Interviewer: The target is an SRA1/Sec31 domain-containing protein from Cellia.

Target sequence: MSGENYRSPTKSHEPGWNDPPPKLTSKSSVTASGGSENTPSREEMFRQIQTVFDEYVQRSEEGRRATVQKRFNLMYQQWTDKKLPEVLEKLIYMLVTALQEQDVNRANAVHRTIVCDHGSVCVMWAPVLRHPIMELQQRGEETGNDDNSIVQPIQ

Starting minibinder: QEEEEEIEEKIEELRRKFREARDAVSALLKDSKDDDEEIEDFKYFYQELYKEFIKKLKKYKKALN

This is the structural model for those sequences.
């Protein structure tokens, strides 16, 4: 899991003459306005989206794998045919990024936005998106201590 | 006044999006008679759609008052 490539590290560790330990940051700000100076191209976003969801398909139970793949293939086809609004494409990318960073709350929030704002466009494939989110949530419950106080970097 | 009209336009847009998605999922549920897991996924989708619709509608109506 290499979610680090994707979070643009806005602060290159410059001196932070105090402790360099990053701050958990101003969440009141939605996403620090400097979100992504290096916004990936539409093609790069698509490749990452496919990578994450195809990996999920491989982890799915054998009996479900074809069904799950079929749903993701519908989304891939819509993307390739340019039938998705640009906003929805970015939301799908944000969901994938949240999954890679293991951020269940953000993944859920993005998924709800996809469903609410774009439901009629995405109804054929968005329902299956709950499963990788639930998988991540389940994993956190089994291995989570209350280690909130001790941060672990994501690789 | 202009604020109130803008909020009411957002409410109508929200209602329209909800109806379109509700109708789409209802049609898919009707066609998915023999796949229990698929039916459950569509039901979950509708539950999320409805919850978010109510949450946003409540937020907009609060802004009117």
């Amino acid at each position: 899991m290499s979610g680090e490539n994707y979070r643009s590290p806005t602060k290159s560790h410059e001196p932070g003459w105090n402790d360099p330990p990053p701050k958990l940051t101003s969440k009141s700000s939605v996403t620090a306005s400097g979100g992504s100076e290096n916004t990936p191209s539409r093609e790069e976003m698509f490749r990452q989206i496919q990578t994450v969801f195809d990996e999920y398909v491989q982890r799915s139970e054998e009996g479900r794998r074809a069904t799950v793949q079929k749903r993701f293939n519908l989304m891939y086809q819509q993307w390739t045919d340019k039938k998705l609004p640009e906003v929805l494409e970015k939301l799908i990318y944000m969901l994938v990024t949240a999954l890679q960073e293991q951020d269940v709350n953000r993944a859920n929030a993005v998924h709800r936005t996809i469903v609410c704002d774009h439901g009629s466009v995405c109804v054929m494939w968005a329902p299956v998106l709950r499963h990788p989110i639930m998988e991540l949530q389940q994993r956190g419950e089994e291995t989570g201590n209350d280690d909130n106080s001790i941060v672990q970097p994501i690789q | 006044q202009e604020e109130e009209e803008e909020i009411e336009e957002k409410i109508e847009e929200l209602r329209r999006k909800f109806r379109e998605a509700r109708d789409a999922v209802s049609a898919l549920l009707k066609d998915s008679k023999d796949d229990d897991e698929e039916i459950e996924d569509f039901k979950y989708f509708y539950q999320e759609l409805y919850k978010e619709f109510i949450k946003k509608l409540k937020k907009y109506k609060k802004a009117l008052n």

Designer: Every structure and outcome here is computed by modelling the interface, not measured.

Interviewer: The binder's Lys55 sits near a like charge, the target's Arg112. Does K55R undermine the starting design's predicted binding?

Designer: No, it builds on it and becomes the baseline. Arg55 has no steady contact, and the binder's Glu37 stops packing on the target's Arg64. Repulsion may ease, but arginine is positive too, so the explanation is uncertain.

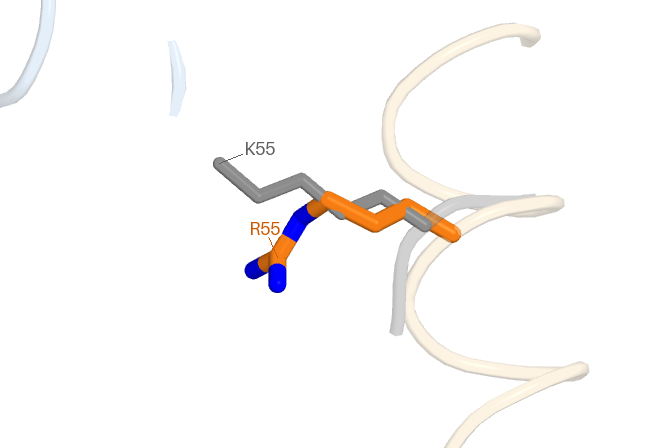
K55R, with no target residue near enough to draw; close-ups show old side chains in gray, new ones in orange and target residues in blue. Throughout, dashed lines are the polar contacts of just the one model drawn; the text follows the consensus of the predictions, so the two can differ.

Interviewer: The binder's Glu52 packs on the target's Cys116. Is E52V a predicted gain, loss or wash?

Designer: A large loss, leaving no reliable docking position. Valine is short, uncharged and less comfortable in a helix, so it may suit a site beside the target's Arg112 poorly.

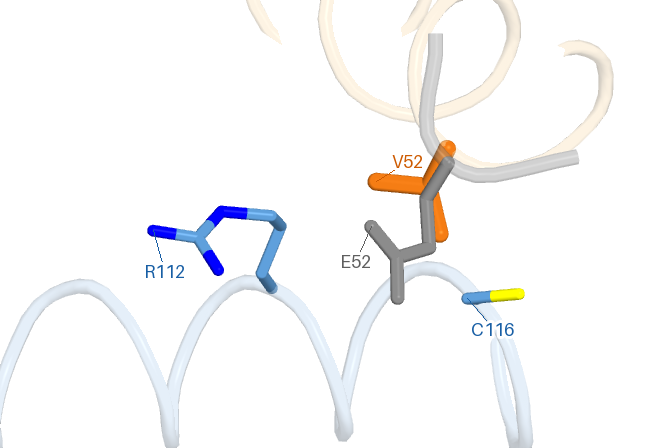
E52V with the target's Arg112 and Cys116.

Interviewer: Judge K17Y, A21L, E48G and L49F together. On the target, Lys17 grazes Cys116 and Asp117, Ala21 packs on Gly119, Glu48 brushes Arg112 and Val115, and Leu49 rests on Val115. Does predicted binding drop?

Designer: Yes, steeply, and the binder cannot be placed with confidence. Three larger side chains could crowd the interface, and glycine could loosen the second helix, but no single cause is isolated.

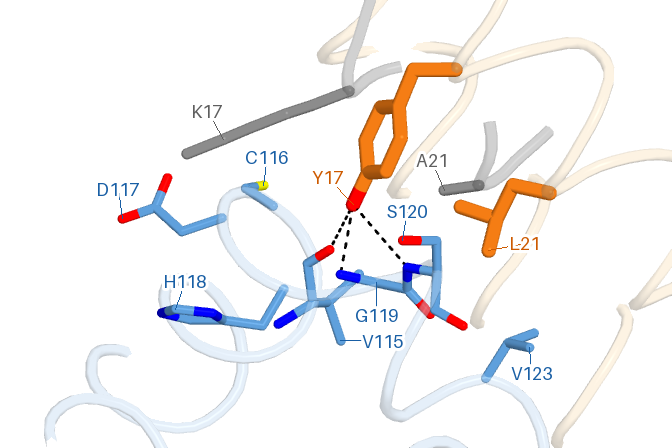
K17Y and A21L with the target's stretch from Val115 to Ser120, and Val123.

Interviewer: The binder's Phe45 covers the target's Val115, Gly119, Val123, Ala126 and Pro127, while Leu49 shares Val115. With F45L and L49I, is the binder expected to be less sticky?

Designer: Yes, much less. Ile49 keeps Val115, but Leu45 misses Gly119 and Ala126. The binder shifts, losing contacts that include its Asp41 salt bridge to the target's Arg130. Leucine probably cannot cover this nonpolar patch as a ring does, though isoleucine may contribute.

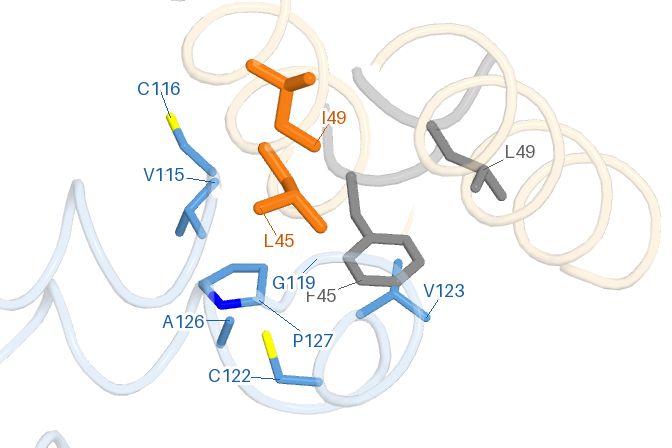
F45L and L49I with target residues including Val115, Gly119, Val123, Ala126 and Pro127.

Interviewer: The binder's Glu40 skims the target's Arg130, and Leu49 lies against Val115. What's the predicted verdict on E40M with L49R?

Designer: Unfavourable, with far weaker binding. Met40 has no steady partner. Arg49 packs on the target's Val115 and Cys116 and hydrogen-bonds to the Val115 backbone, but the binder moves, and its Ala21, Val25 and Phe45 each lose a contact. Gains at its Glu37 and Glu52 don't compensate. A charge may be costly on this nonpolar surface.

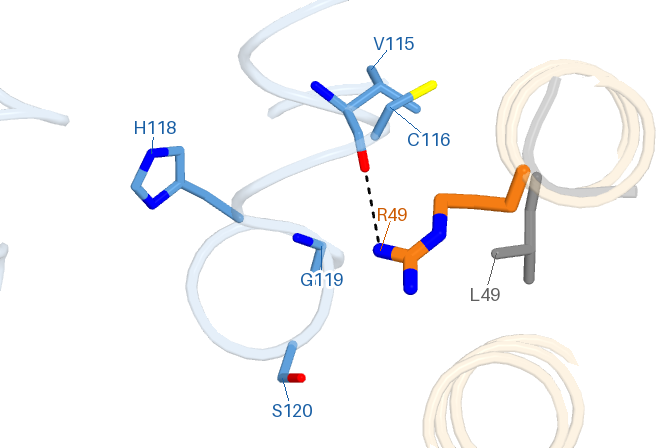
L49R with the target's Val115, Cys116 and Gly119, the old binder laid onto the new pose.

Interviewer: The binder's Phe42 rests on the target's Pro127. Does F42W undermine the baseline in the prediction?

Designer: Yes, severely, and no convincing complex emerges. Tryptophan is still aromatic, so its larger double ring is the likely problem.

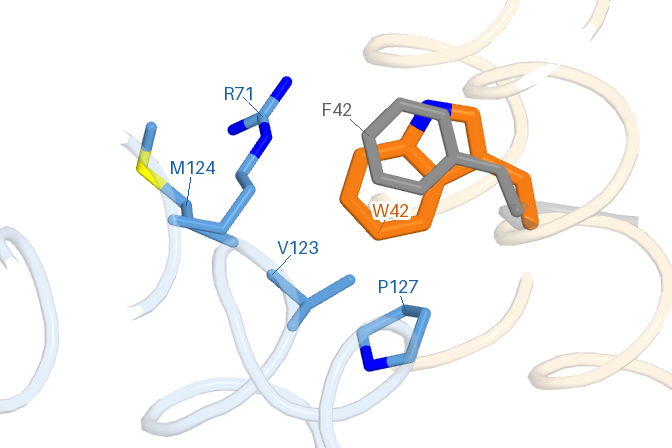
F42W with the target's Arg71, Val123, Met124 and Pro127.

Interviewer: Next come L14G, A24Y, L28N and E37S. Leu14 and Glu37 lightly touch the target's Cys116 and Arg64, respectively. Ala24 packs on its Val123, and Leu28 on Val123 and Met124. Predicted gain, loss or wash?

Designer: A heavy loss, with the binder's placement unresolved. Tyrosine may crowd Val123, asparagine removes a greasy partner for that loop, and glycine may weaken the first helix. These effects can't be separated.

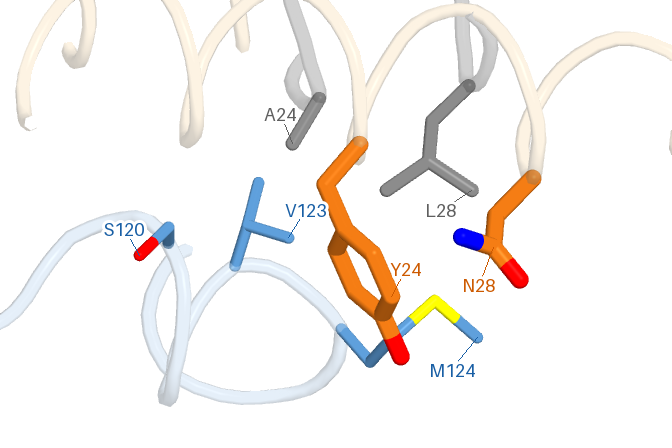
L28N and A24Y with the target's Ser120, Val123 and Met124, the variant laid onto the earlier pose.

Interviewer: The binder's Tyr44 packs on the target's Arg130, while Lys56 packs on Cys116 and forms a salt bridge with Asp117. Does modelled binding drop with Y44Q and K56R?

Designer: No, it climbs, and this becomes the baseline. Both new residues keep those contacts. The binder's Glu48 gains a hydrogen bond to the target's His111 and a salt bridge to Arg130, and Glu37 regains Arg64. Arginine may pair better with Asp117, or glutamine may make room around Arg130, so neither earns sole credit.

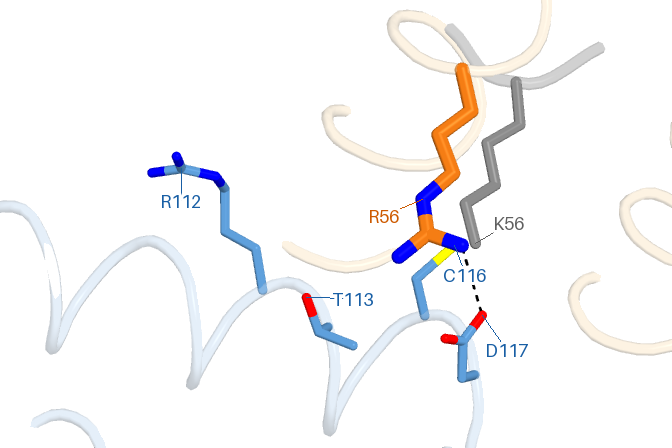
K56R with the target's Arg112, Thr113, Cys116 and Asp117.

Interviewer: Leu14 and Glu20 of the binder graze the target's Cys116 and Ser120, Lys17 packs on Asp117, and Phe42 on Pro127. Do L14N, K17I, E20L and F42V make it less sticky in the model?

Designer: Yes, far less. Only Asn14 loses its partner. Elsewhere the binder's Val25, Glu48 and Arg56 lose contacts, while Asp41 and Phe45 gain some. Removing a positive charge beside Asp117 or weakening the binder's own packing could matter, but the contacts identify no culprit.

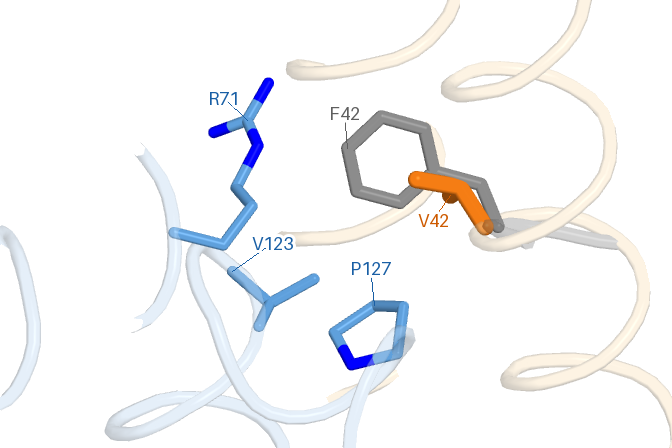
F42V with the target's Arg71, Val123 and Pro127.

Interviewer: The binder's Val25 packs on the target's Val123, and Glu48 bonds with His111 and Arg130. What's the computed verdict on V25I with E48S?

Designer: Neutral, so the baseline stays. Ile25 only brushes Val123, and Ser48 skims the target's His111 and Val115. The binder's Asp41 picks up Pro127, while Phe45 loses Gly119. The polar bonds of Glu48 look dispensable.

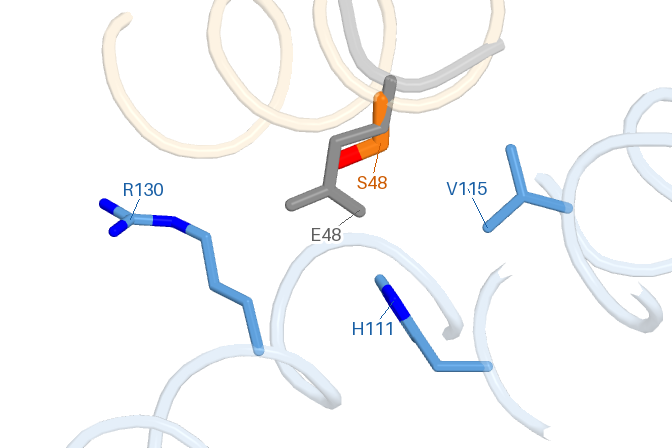
E48S with the target's His111, Val115 and Arg130.

Interviewer: The binder's Glu20 just reaches the target's Ser120. Does E20A undermine predicted binding?

Designer: No, it keeps pace, without replacing the baseline. Alanine makes the same faint contact, suggesting that the charge adds little.

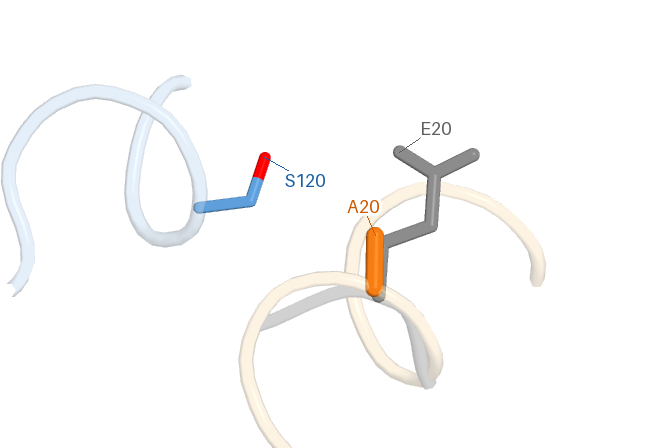
E20A with the target's Ser120.

Interviewer: The binder's Ala21 sits against the target's Gly119. Quick check on A21R: predicted gain, loss or wash?

Designer: A large loss, with no trustworthy bound arrangement. Glycine lets a helix approach closely, probably leaving too little room for arginine.

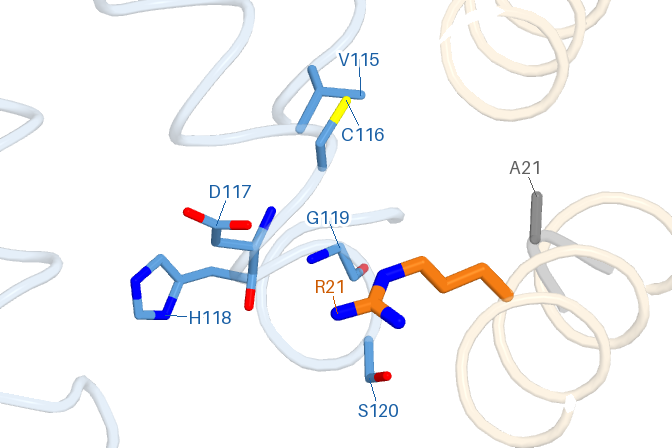
A21R with the target's stretch from Val115 to Ser120.

Interviewer: Judge A21E, at that same contact with the target's Gly119. Does predicted binding drop?

Designer: Yes, sharply. Glu21 packs on Gly119 and hydrogen-bonds to its backbone, but the binder's Val25, Phe45 and Arg56 each lose a packing contact. Both charges fare badly, as did the variant containing leucine here, which points to size.

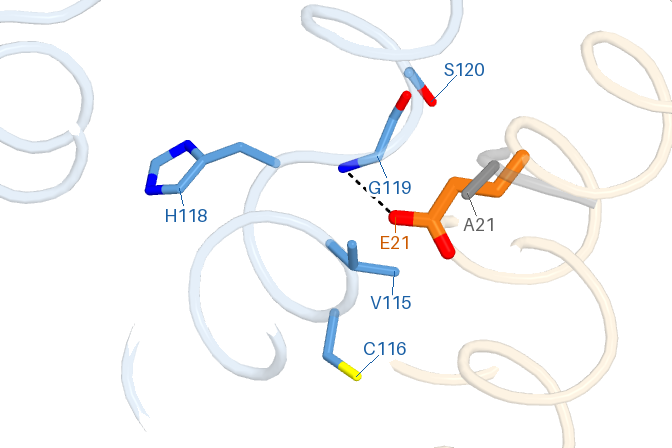
A21E with the target's Val115, Cys116, His118, Gly119 and Ser120.

Interviewer: The binder's Asp41 packs on and hydrogen-bonds to the target's His131. Is the D41L variant expected to be less sticky?

Designer: Yes, less sticky. Leu41 packs on the target's Pro127 and His131 but cannot make the hydrogen bond. The binder shifts, and its Gln44 leaves the target's Arg130. Extra packing apparently can't replace a carboxylate here.

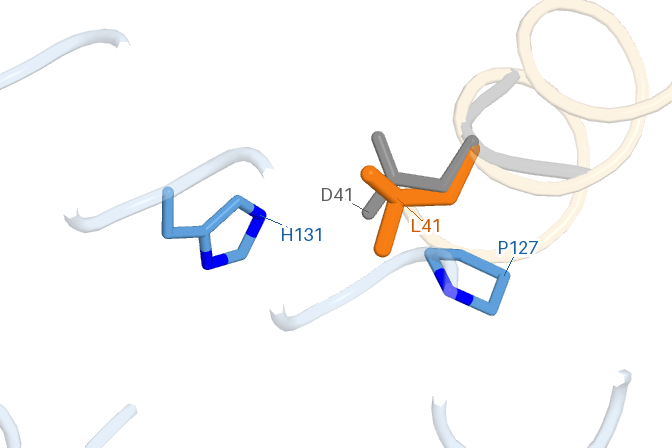
D41L with the target's Pro127 and His131, the old binder laid onto the new pose.

Interviewer: Now E2G, E20A, E38V and L49F. Glu2 has no steady contact, and Glu20 grazes the target's Ser120. Glu38 packs on its Thr67 and pairs with Arg71, while Leu49 meets Val115. What's the predicted verdict?

Designer: Strongly unfavourable. Val38 gives up the salt bridge and hardly reaches Arg71. Phe49 adds the target's Cys116 and Phe42 adds Val123, but the binder's Glu52 loses Arg112 and Gln44 loses Arg130. E20A was neutral alone, so the lost charge pairs and the bulk at 49 are likelier causes.

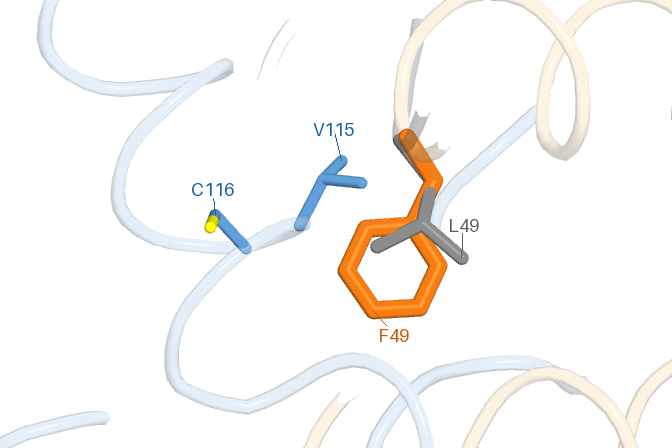
L49F with the target's Val115 and Cys116.

Interviewer: The binder's Lys59 has no steady target contact. Does K59M undermine the baseline's modelled binding?

Designer: No, it keeps pace, and the baseline stays. Methionine finds no lasting partner either, which probably explains the indifference.

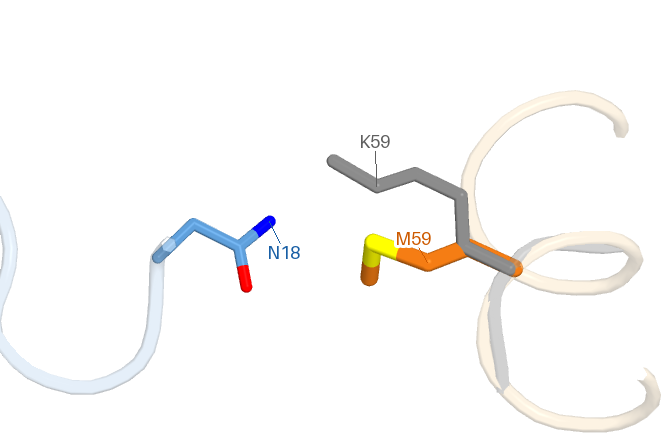
K59M with the target's Asn18, the old binder laid onto the new pose.

Interviewer: Take E4K, F42M, E48T and K59M. Glu4 and Lys59 lack steady contacts, Phe42 packs on the target's Pro127, and Glu48 bonds with His111 and Arg130. Predicted gain, loss or wash?

Designer: A gain, and it becomes the baseline. Met42 spans the target's Val123 and Pro127, and Thr48 trades the polar bonds for packing on Arg112 and Val115. The binder's Asp41 gains Pro127, Val25 loses Val123, and Lys4 and Met59 remain unpartnered. Flexible methionine and compact threonine may fit better, though neither is isolated.

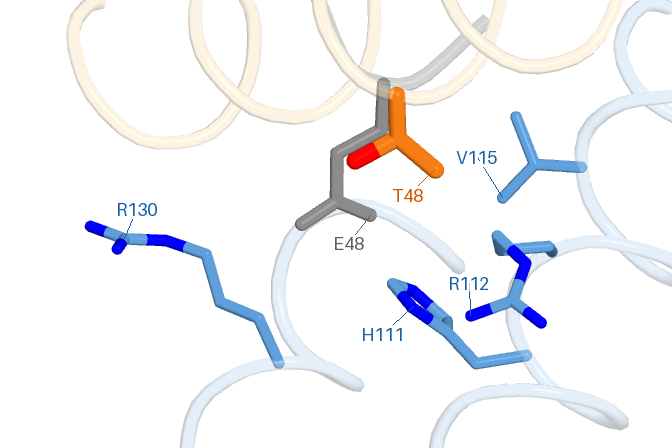
E48T with the target's His111, Arg112, Val115 and Arg130.

Interviewer: Which design is best overall?

Designer: That last variant, which carries E4K, F42M, Y44Q, E48T, K55R, K56R and K59M. It has a confidently modelled interface and is predicted to bind far better than the start.

Final sequence: QEEKEEIEEKIEELRRKFREARDAVSALLKDSKDDDEEIEDMKQFYQTLYKEFIRRLKMYKKALN

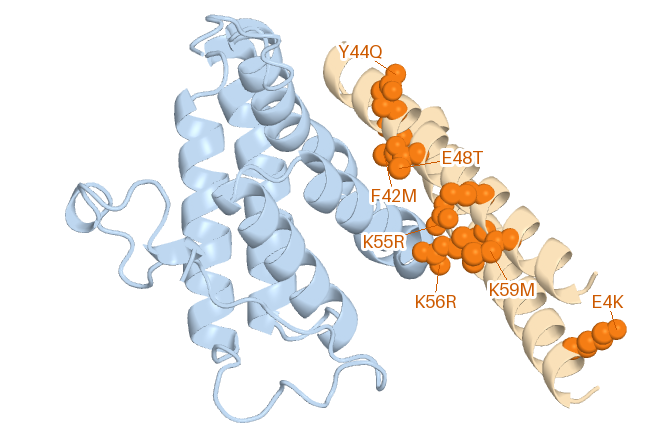
The final complex, with the target pale blue, the binder pale orange and side chains that differ from the start as orange spheres.

Interviewer: So what does this target want from a binder?

Designer: The predictions favor a closely fitted nonpolar centre. The binder's Phe45 covers the target from Val115 to Pro127, with Leu49 on Val115, a small Ala21 against Gly119, and Ala24 and Leu28 on Val123. The best design adds methionine at 42 and threonine at 48.

Around that centre, they favor matching charges: the binder's Asp34 and Glu38 with the target's Arg71, Asp41 with Arg130 and His131, Glu52 with Arg112, and Arg56 with Asp117. Binder positions 20 and 59 appear tolerant.

They disfavor long side chains at 21, tryptophan at 42, and nonpolar replacements for the acids at 41 and 52. Shrinking Phe45 or changing Leu49 also looks risky, although the evidence comes only from combined substitutions. A new hydrogen bond seems a poor trade when it disturbs the surrounding packing.